# Side-chain swaps in a minibinder against a bacterial SnoaL-like protein

The binder covered a mixed surface on its target, a bacterial SnoaL-like domain-containing protein: strands bearing aromatic and aliphatic side chains, one largely nonpolar side of a helix, and neighbouring loops, one of them rich in glycine. All structures and outcomes described here were computed predictions, not experimental results.

Target sequence: MDDIEAIKQLKARYCRLLDTKDWAGYRQVLTDDVVMDTTDSGGDVIAGGDPFLDFLQVALAGTVTVHQCHTPEITVTSPSSADGIWAMEDRVRFPDGSDLNGFGHYHETYEKSDGAWRIKSSRLTRLRMDFSKPESG

Starting binder: SPKDEVKAELERLRDKGLISEEKARKLWNIVEEIEEVDFYMGEEVLVIFERKGDTSYILTVLPRKKR

The two are predicted to dock like this:
């Protein structure tokens, strides 16, 4: 499989596994030593796949999420490394009916190990975010 | 008020050890200084927003319980 196509499928799995809360599968799209910069999403820089999943499970508890990524700019920088930038839209529906809709870009690095690409680092930057309360819904 | 509700919750989270004293103090001061605050407060998470014009910015996402 072409490395660029494999990385596109990696990001597709990222979005699907996150949105279906398949945490065992989602963990496998990240390196063990992944660095997740959540500072544009209200968090910290989190080092490690397991600490990051702990954060996500709190942040997204009881929610319905949709993450969709588009128009990637992917550069393979060595046989085992690559960079990517993705346009993205996300939506989070909270248990009380509040709704969050965000637009931005993922800025990522990837690592190939044991024949599989994984996310090595990721930072989501935000261009716009709309938050609404449930009074109208 | 939304600011009063957020500030009270920041103090509760500090007192419960869910956020550090330094983080609680910094967030409390930021919430005091910004013009408009919004929030989602659920059983497990507090999300604080700063509202600027037609858009919102996530200021922070905080746990409300230990896991």
């Amino acid at each position: 499989m072409d490395d660029i196509e494999a990385i596109k499928q990696l990001k597709a799995r990222y979005c699907r596994l996150l949105d279906t809360k398949d945490w065992a599968g989602y963990r496998q799209v990240l390196t063990d030593d992944v660095v997740m910069d959540t500072t544009d999403s209200g968090g910290d820089v989190i080092a490690g796949g397991d600490p990051f999943l702990d954060f996500l499970q709190v942040a997204l508890a009881g929610t319905v999420t949709v993450h969709q990524c588009h128009t990637p700019e992917i550069t393979v920088t060595s046989p085992s490394s690559a960079d990517g930038i993705w346009a993205m839209e996300d939506r989070v529906r909270f248990p009380d009916g509040s709704d969050l809709n965000g637009f931005g870009h993922y800025h990522e690095t990837y690592e190939k190990s044991d024949g599989a690409w994984r996310i090595k680092s990721s930072r989501l930057t935000r261009l716009r975010m709309d938050f609404s309360k449930p009074e109208s819904g | 008020s939304p600011k009063d509700e957020v500030k009270a919750e920041l103090e509760r989270l500090r007192d419960k050890g869910l956020i550090s004293e330094e983080k609680a103090r910094k967030l409390w001061n930021i919430v005091e200084e910004i013009e408009e605050v919004d929030f989602y407060m659920g059983e497990e998470v507090l999300v604080i927003f700063e509202r600027k014009g037609d858009t919102s910015y996530i200021l922070t996402v905080l746990p409300r319980k230990k896991r």

The starting binder engaged mainly through its three strands. Its S56 and V61 made backbone hydrogen bonds with target M129 and G42, respectively, while its Y40 and F49 lay against target F131. From the second helix, binder K23 formed a salt bridge with target D44.

## V to I at position 45

The predicted effect of V to I at position 45 was neutral for binding. On the second strand, valine had grazed target V58 and A59. The larger isoleucine settled against A59, but binder V61 lost its contact with that residue, perhaps an even trade. The starting sequence remained the working design.

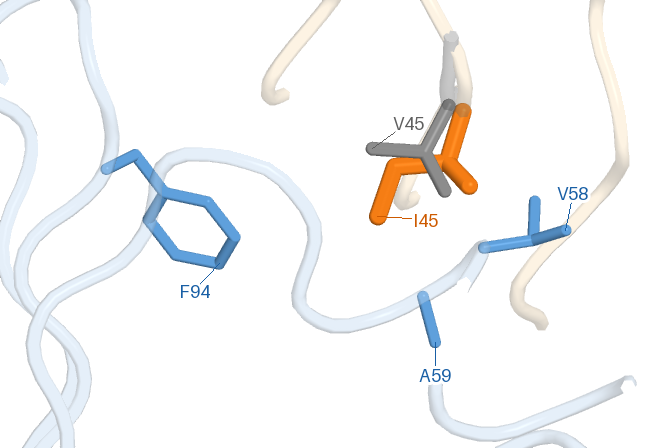
V to I at position 45, with the old side chain in gray, the new one in orange, and target V58, A59 and F94 in blue. Only one of the repeated predictions is pictured each time, with dashes for its possible hydrogen bonds; only those that persist from model to model count as bonds in the text.

## Y to M at position 40

Under Y to M at position 40, predicted affinity moved downward. This first-strand tyrosine had spanned target F94, P95, D96 and F131, whereas methionine could not be placed reliably. A flat, rigid ring probably suited these aromatic and proline surfaces better than a flexible chain, and tyrosine stayed.

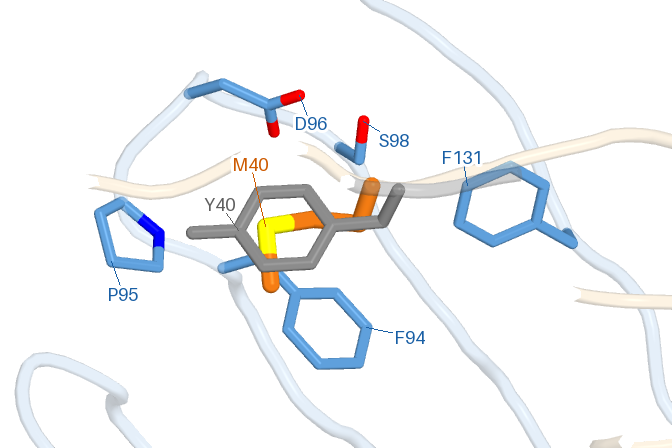
Y to M at position 40, beside target F94, P95, D96, S98 and F131.

## T to A at position 60

Introduced into the third strand, T to A at position 60 greatly improved predicted affinity. Threonine had hydrogen-bonded to the backbone of target G42, which alanine only brushed, but binder V61 now reached target F55. A smaller side chain may have let the strand seat better against the glycine-rich loop, outweighing the lost bond. Alanine entered the working design.

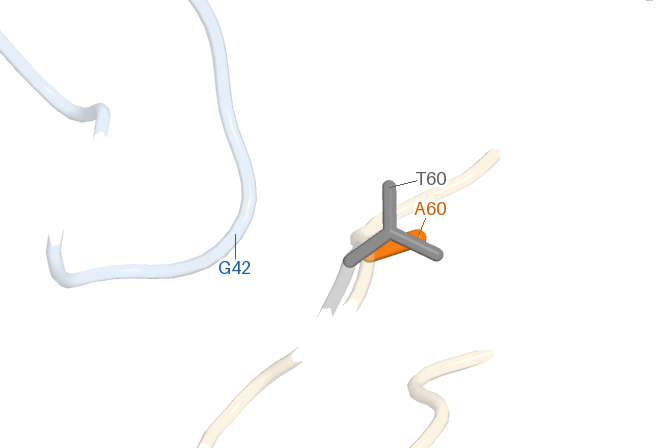
T to A at position 60, next to target G42.

## I to Q at position 58

The computed effect of I to Q at position 58 was unfavorable for binding. On the third strand, isoleucine had rested against target S41, G42 and M129. Glutamine kept S41 and M129 and hydrogen-bonded to the S41 backbone, but binder V61 lost both its backbone bond and its packing with target G42. That loss plausibly outweighed the new bond, and the variant was set aside.

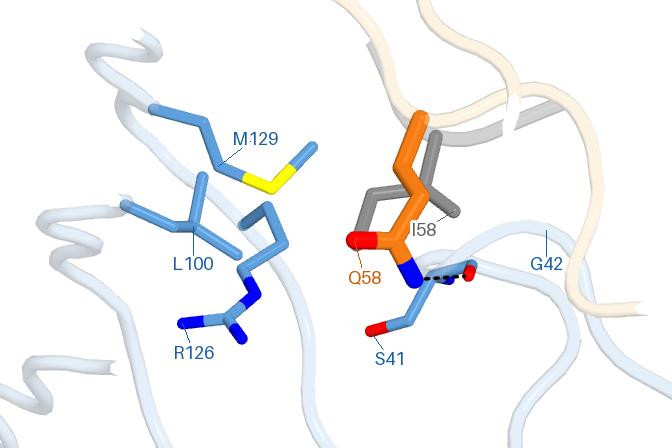
I to Q at position 58, among target S41, G42, L100, R126 and M129.

## R to P at position 67

Under R to P at position 67, predicted affinity hardly moved. In the working design, this terminal arginine hydrogen-bonded to target Q57 and the backbone of target D54, and leaned on target V58. Proline held no lasting contact, suggesting that these bonds at the chain's end were worth little. Arginine was retained.

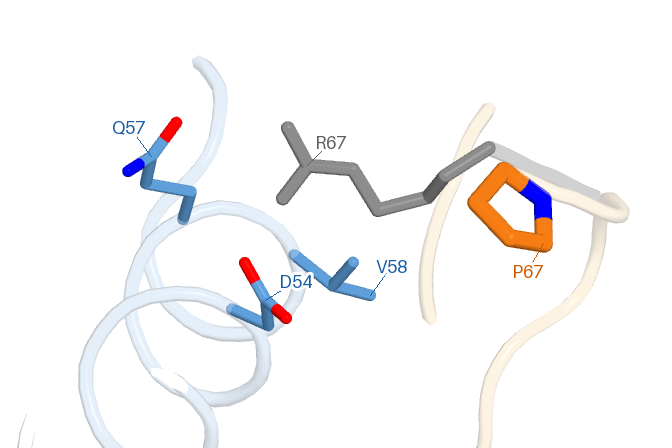
R to P at position 67, near target D54, Q57 and V58.

## R to N at position 67

Placed in the binder, R to N at position 67 roughly conserved predicted affinity. The shorter asparagine made neither of arginine's hydrogen bonds and only skimmed target V58, again implying a tolerant position. The working design was unchanged.

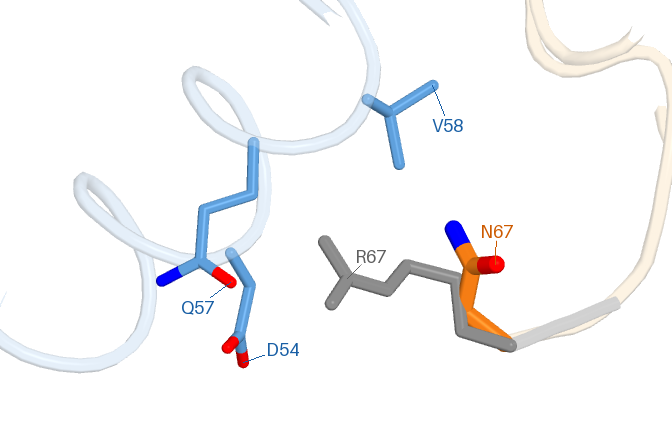
R to N at position 67, with target D54, Q57 and V58.

## V to M at position 47

The modelled effect of V to M at position 47 was favorable for binding. From the second strand, valine had scarcely reached target F94. Methionine lay against both target A59 and F94, and binder Y40 regained a contact with target F131 that had lapsed. The longer, pliable chain probably filled a nonpolar gap between the target's helix and strand, and it was carried forward.

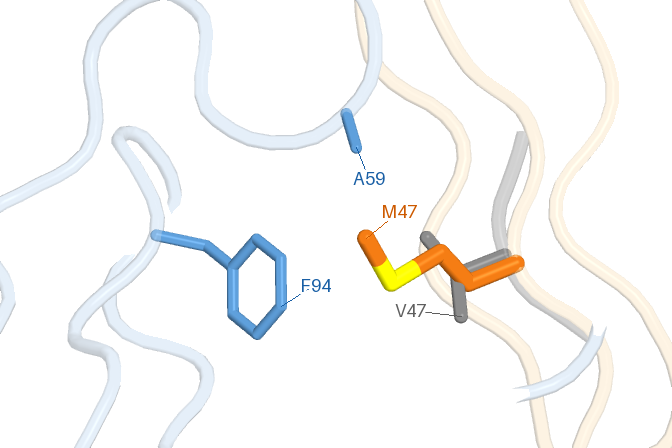
V to M at position 47, alongside target A59 and F94.

## A to I at position 60

Under A to I at position 60, predicted affinity fell sharply. Isoleucine, like alanine, only brushed target G42, but binder K23, E44 and V45 lost their respective contacts with target D44, A61 and V58. Branching close to the backbone, a feature shared with threonine, may have shifted how the binder sat. Alanine stayed.

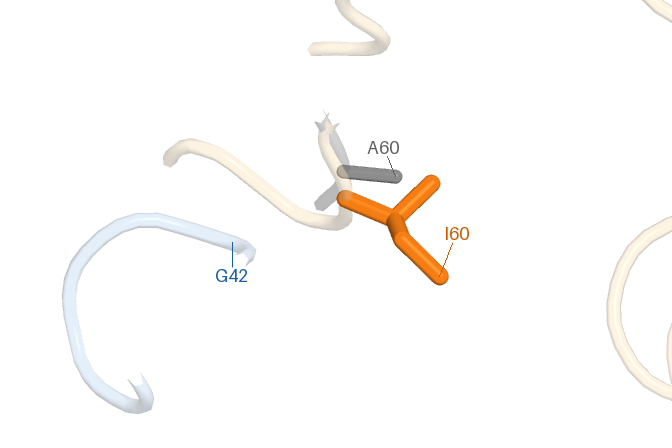
A to I at position 60, beside target G42.

## A to F at position 60

Introduced at the same site, A to F at position 60 compromised predicted affinity and was not kept. The ring made only glancing contact with target G42, and binder K23 lost its salt bridge to target D44. Phenylalanine cost less than the smaller isoleucine, so shape seemed to matter as well as bulk.

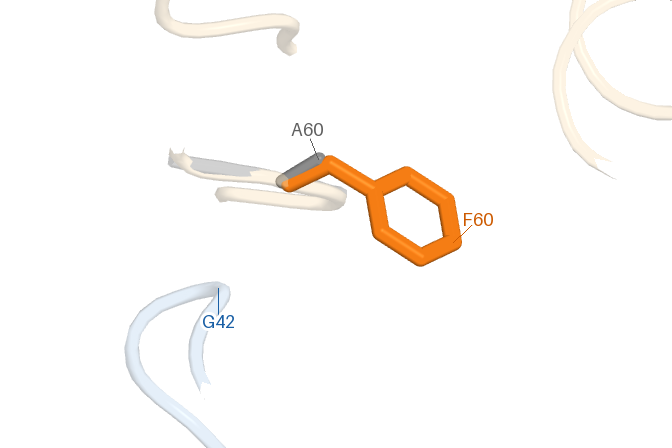
A to F at position 60, near target G42.

## F to Y at position 39

The swap of F to Y at position 39 was predicted to be neutral for binding. This first-strand residue had bonded to target K133 through its backbone, while tyrosine just grazed target F131 and K133. The bond apparently contributed little, and phenylalanine remained.

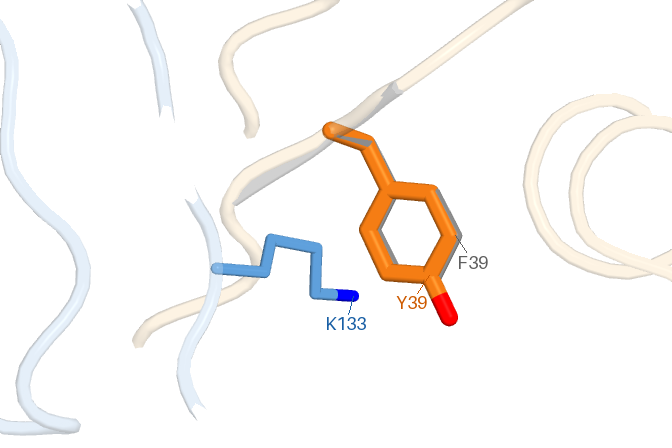
F to Y at position 39, next to target K133.

## Y to K at position 57 and I to Q at position 58

Under Y to K at position 57 together with I to Q at position 58, predicted affinity moved upward, and both third-strand swaps joined the working design. Neither residue at 57 made a persistent target contact. Glutamine again traded packing on target G42 for a hydrogen bond to the backbone of target S41. Binder V61 stopped packing against target G42 and A59, but this time kept its backbone bond.

Glutamine alone had been unfavorable, though that was before binder M47 arrived. The preserved backbone bond may have helped, but the gain could not be assigned to either swap.

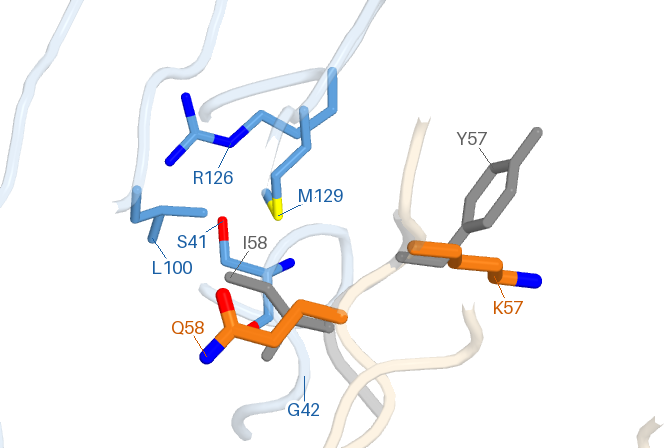
I to Q at position 58 and Y to K at position 57, with target S41, G42, L100, R126 and M129.

## D to W at position 38 and D to N at position 54

Introduced together, D to W at position 38 and D to N at position 54 weakened predicted affinity. On the first strand, tryptophan extended aspartate's contact with target F131 to S132 and K133. In the loop, binder D54 had lightly touched target R128 and D130, and asparagine brushed only the latter. Each swap removed a negative charge near a basic target residue, a possible cost, but neither was tested alone. Both were dropped.

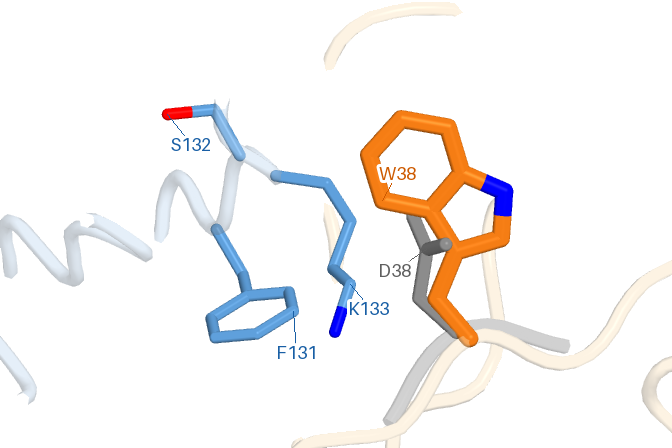
D to W at position 38, beside target F131, S132 and K133.

## K to R at position 26

The computed effect of K to R at position 26 was neutral for binding. This second-helix swap preserved the charge, and neither side chain engaged the target consistently. Lysine stayed.

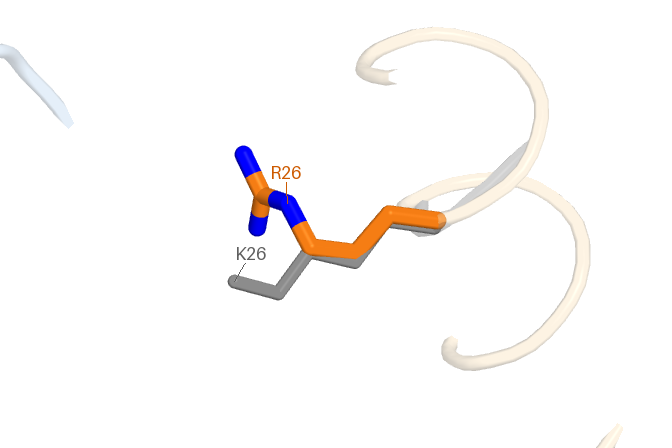
K to R at position 26, with no target residue near enough to draw.

## M to G at position 47

Under M to G at position 47, predicted affinity dropped steeply. With no side chain, glycine gave up the packing against target A59 and F94, and binder Q58 lost its hydrogen bond to target S41. The swap probably emptied the gap and may also have loosened the strand, since glycine tends to destabilize sheets. Methionine was retained.

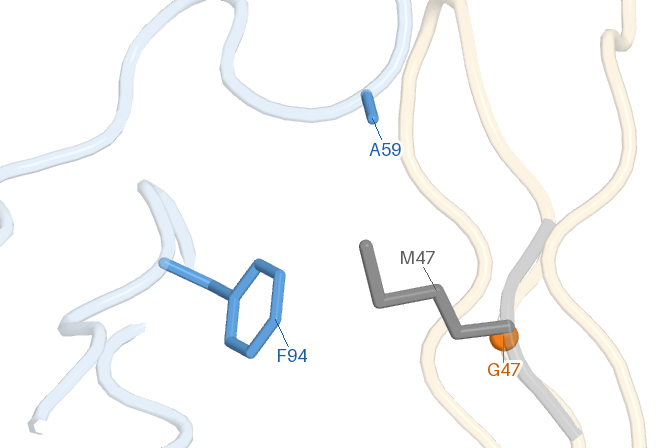
M to G at position 47, with target A59 and F94.

## A to R at position 8

Placed in the first helix, A to R at position 8 left predicted affinity about the same. Neither residue had a stable contact with the target, which probably explained the indifference to added size and charge. The working design kept alanine.

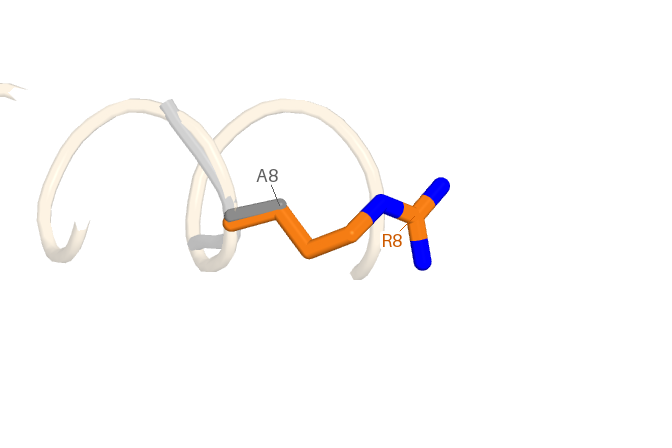
A to R at position 8, too far from the target for any of its residues to appear.

## Y to V at position 40 and A to P at position 60

The joint effect of Y to V at position 40 and A to P at position 60 was predicted to be strongly unfavorable for binding. Valine kept target F94 and F131 but missed P95 and D96, while proline still only grazed target G42. Binder Q58 gained contact with that glycine, but binder K23 and V61 lost target D44 and F55, respectively. The missing ring, a strand strained by proline, or both could have been responsible. Neither swap was kept.

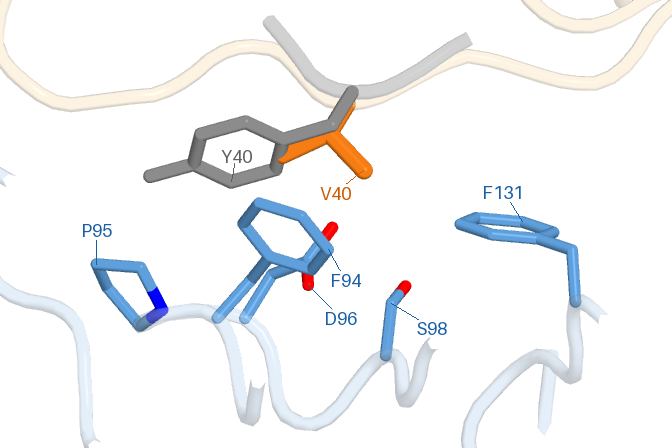
Y to V at position 40, among target F94, P95, D96, S98 and F131.

## V to N at position 61

Under V to N at position 61, predicted affinity declined. Asparagine preserved this third-strand residue's backbone bond with target G42 and its contact with target F55, but binder M47 came away from target A59. A polar amide likely paid a price for shedding water beside a phenyl ring, and valine stayed.

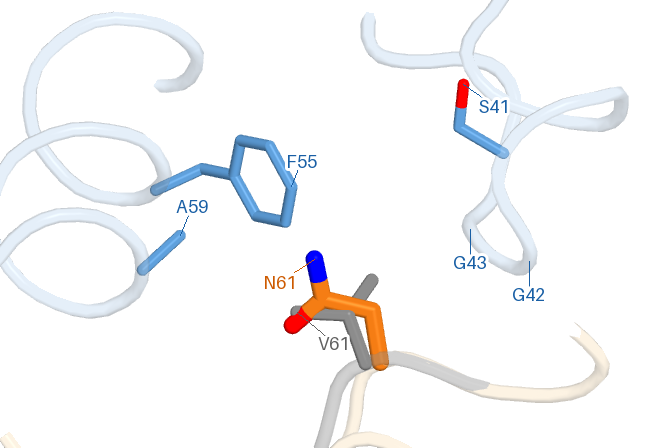
V to N at position 61, near target S41, G42, G43, F55 and A59.

## Y to H at position 40

Introduced into the binder, Y to H at position 40 lowered predicted affinity. Histidine met target F94 and F131 but not P95 or D96, and a salt bridge gained between binder D38 and target K133 did not compensate. The smaller, more polar ring apparently covered too little of the patch, and tyrosine remained.

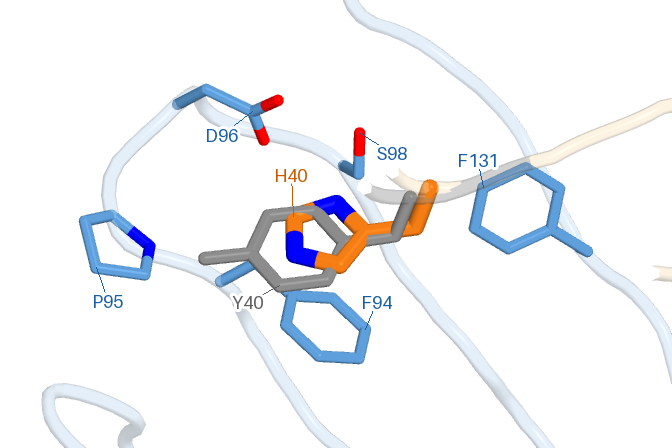
Y to H at position 40, alongside target F94, P95, D96, S98 and F131.

## The resulting design and what this target favors

The best design carried V to M at position 47, Y to K at position 57, I to Q at position 58 and T to A at position 60. Its interface was modelled with confidence, and its predicted binding was far better than that of the start.

Final binder: SPKDEVKAELERLRDKGLISEEKARKLWNIVEEIEEVDFYMGEEVLMIFERKGDTSKQLAVLPRKKR

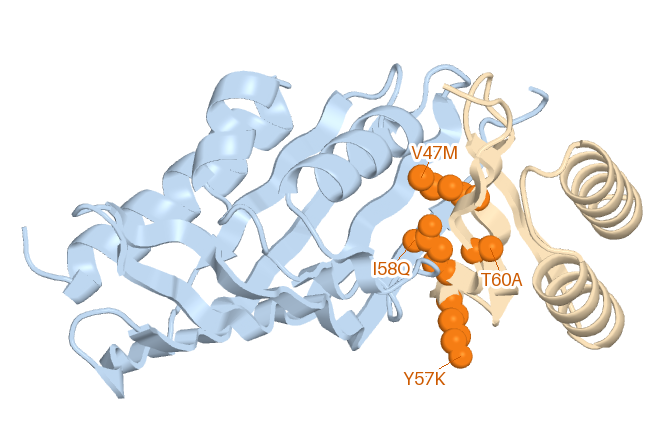
The whole final complex, with the target pale blue, the binder pale orange and the side chains that differ from the start as orange spheres.

The predictions favored a binder strand held by backbone bonds from positions 56 and 61 to target M129 and G42, with nonpolar packing alongside. That meant a large aromatic ring at 40 across target F94, P95, D96 and F131, a long hydrophobic chain at 47 reaching target A59 and F94, and a nonpolar residue at 61 against target F55. Binder F49 and the salt bridge from binder K23 to target D44 also featured, though neither position was varied. Glutamine at 58 was favored only in a design that also had lysine at 57 and methionine at 47, while binder positions 8, 26, 39, 45 and 67 tolerated the swaps tried.

Beside the target's glycine-rich loop, the predictions preferred a small residue at binder position 60, even at the cost of a hydrogen bond. They argued against bulk or branching there, against smaller or flexible replacements at 40, against a polar amide at 61, and against stripping the side chain from 47.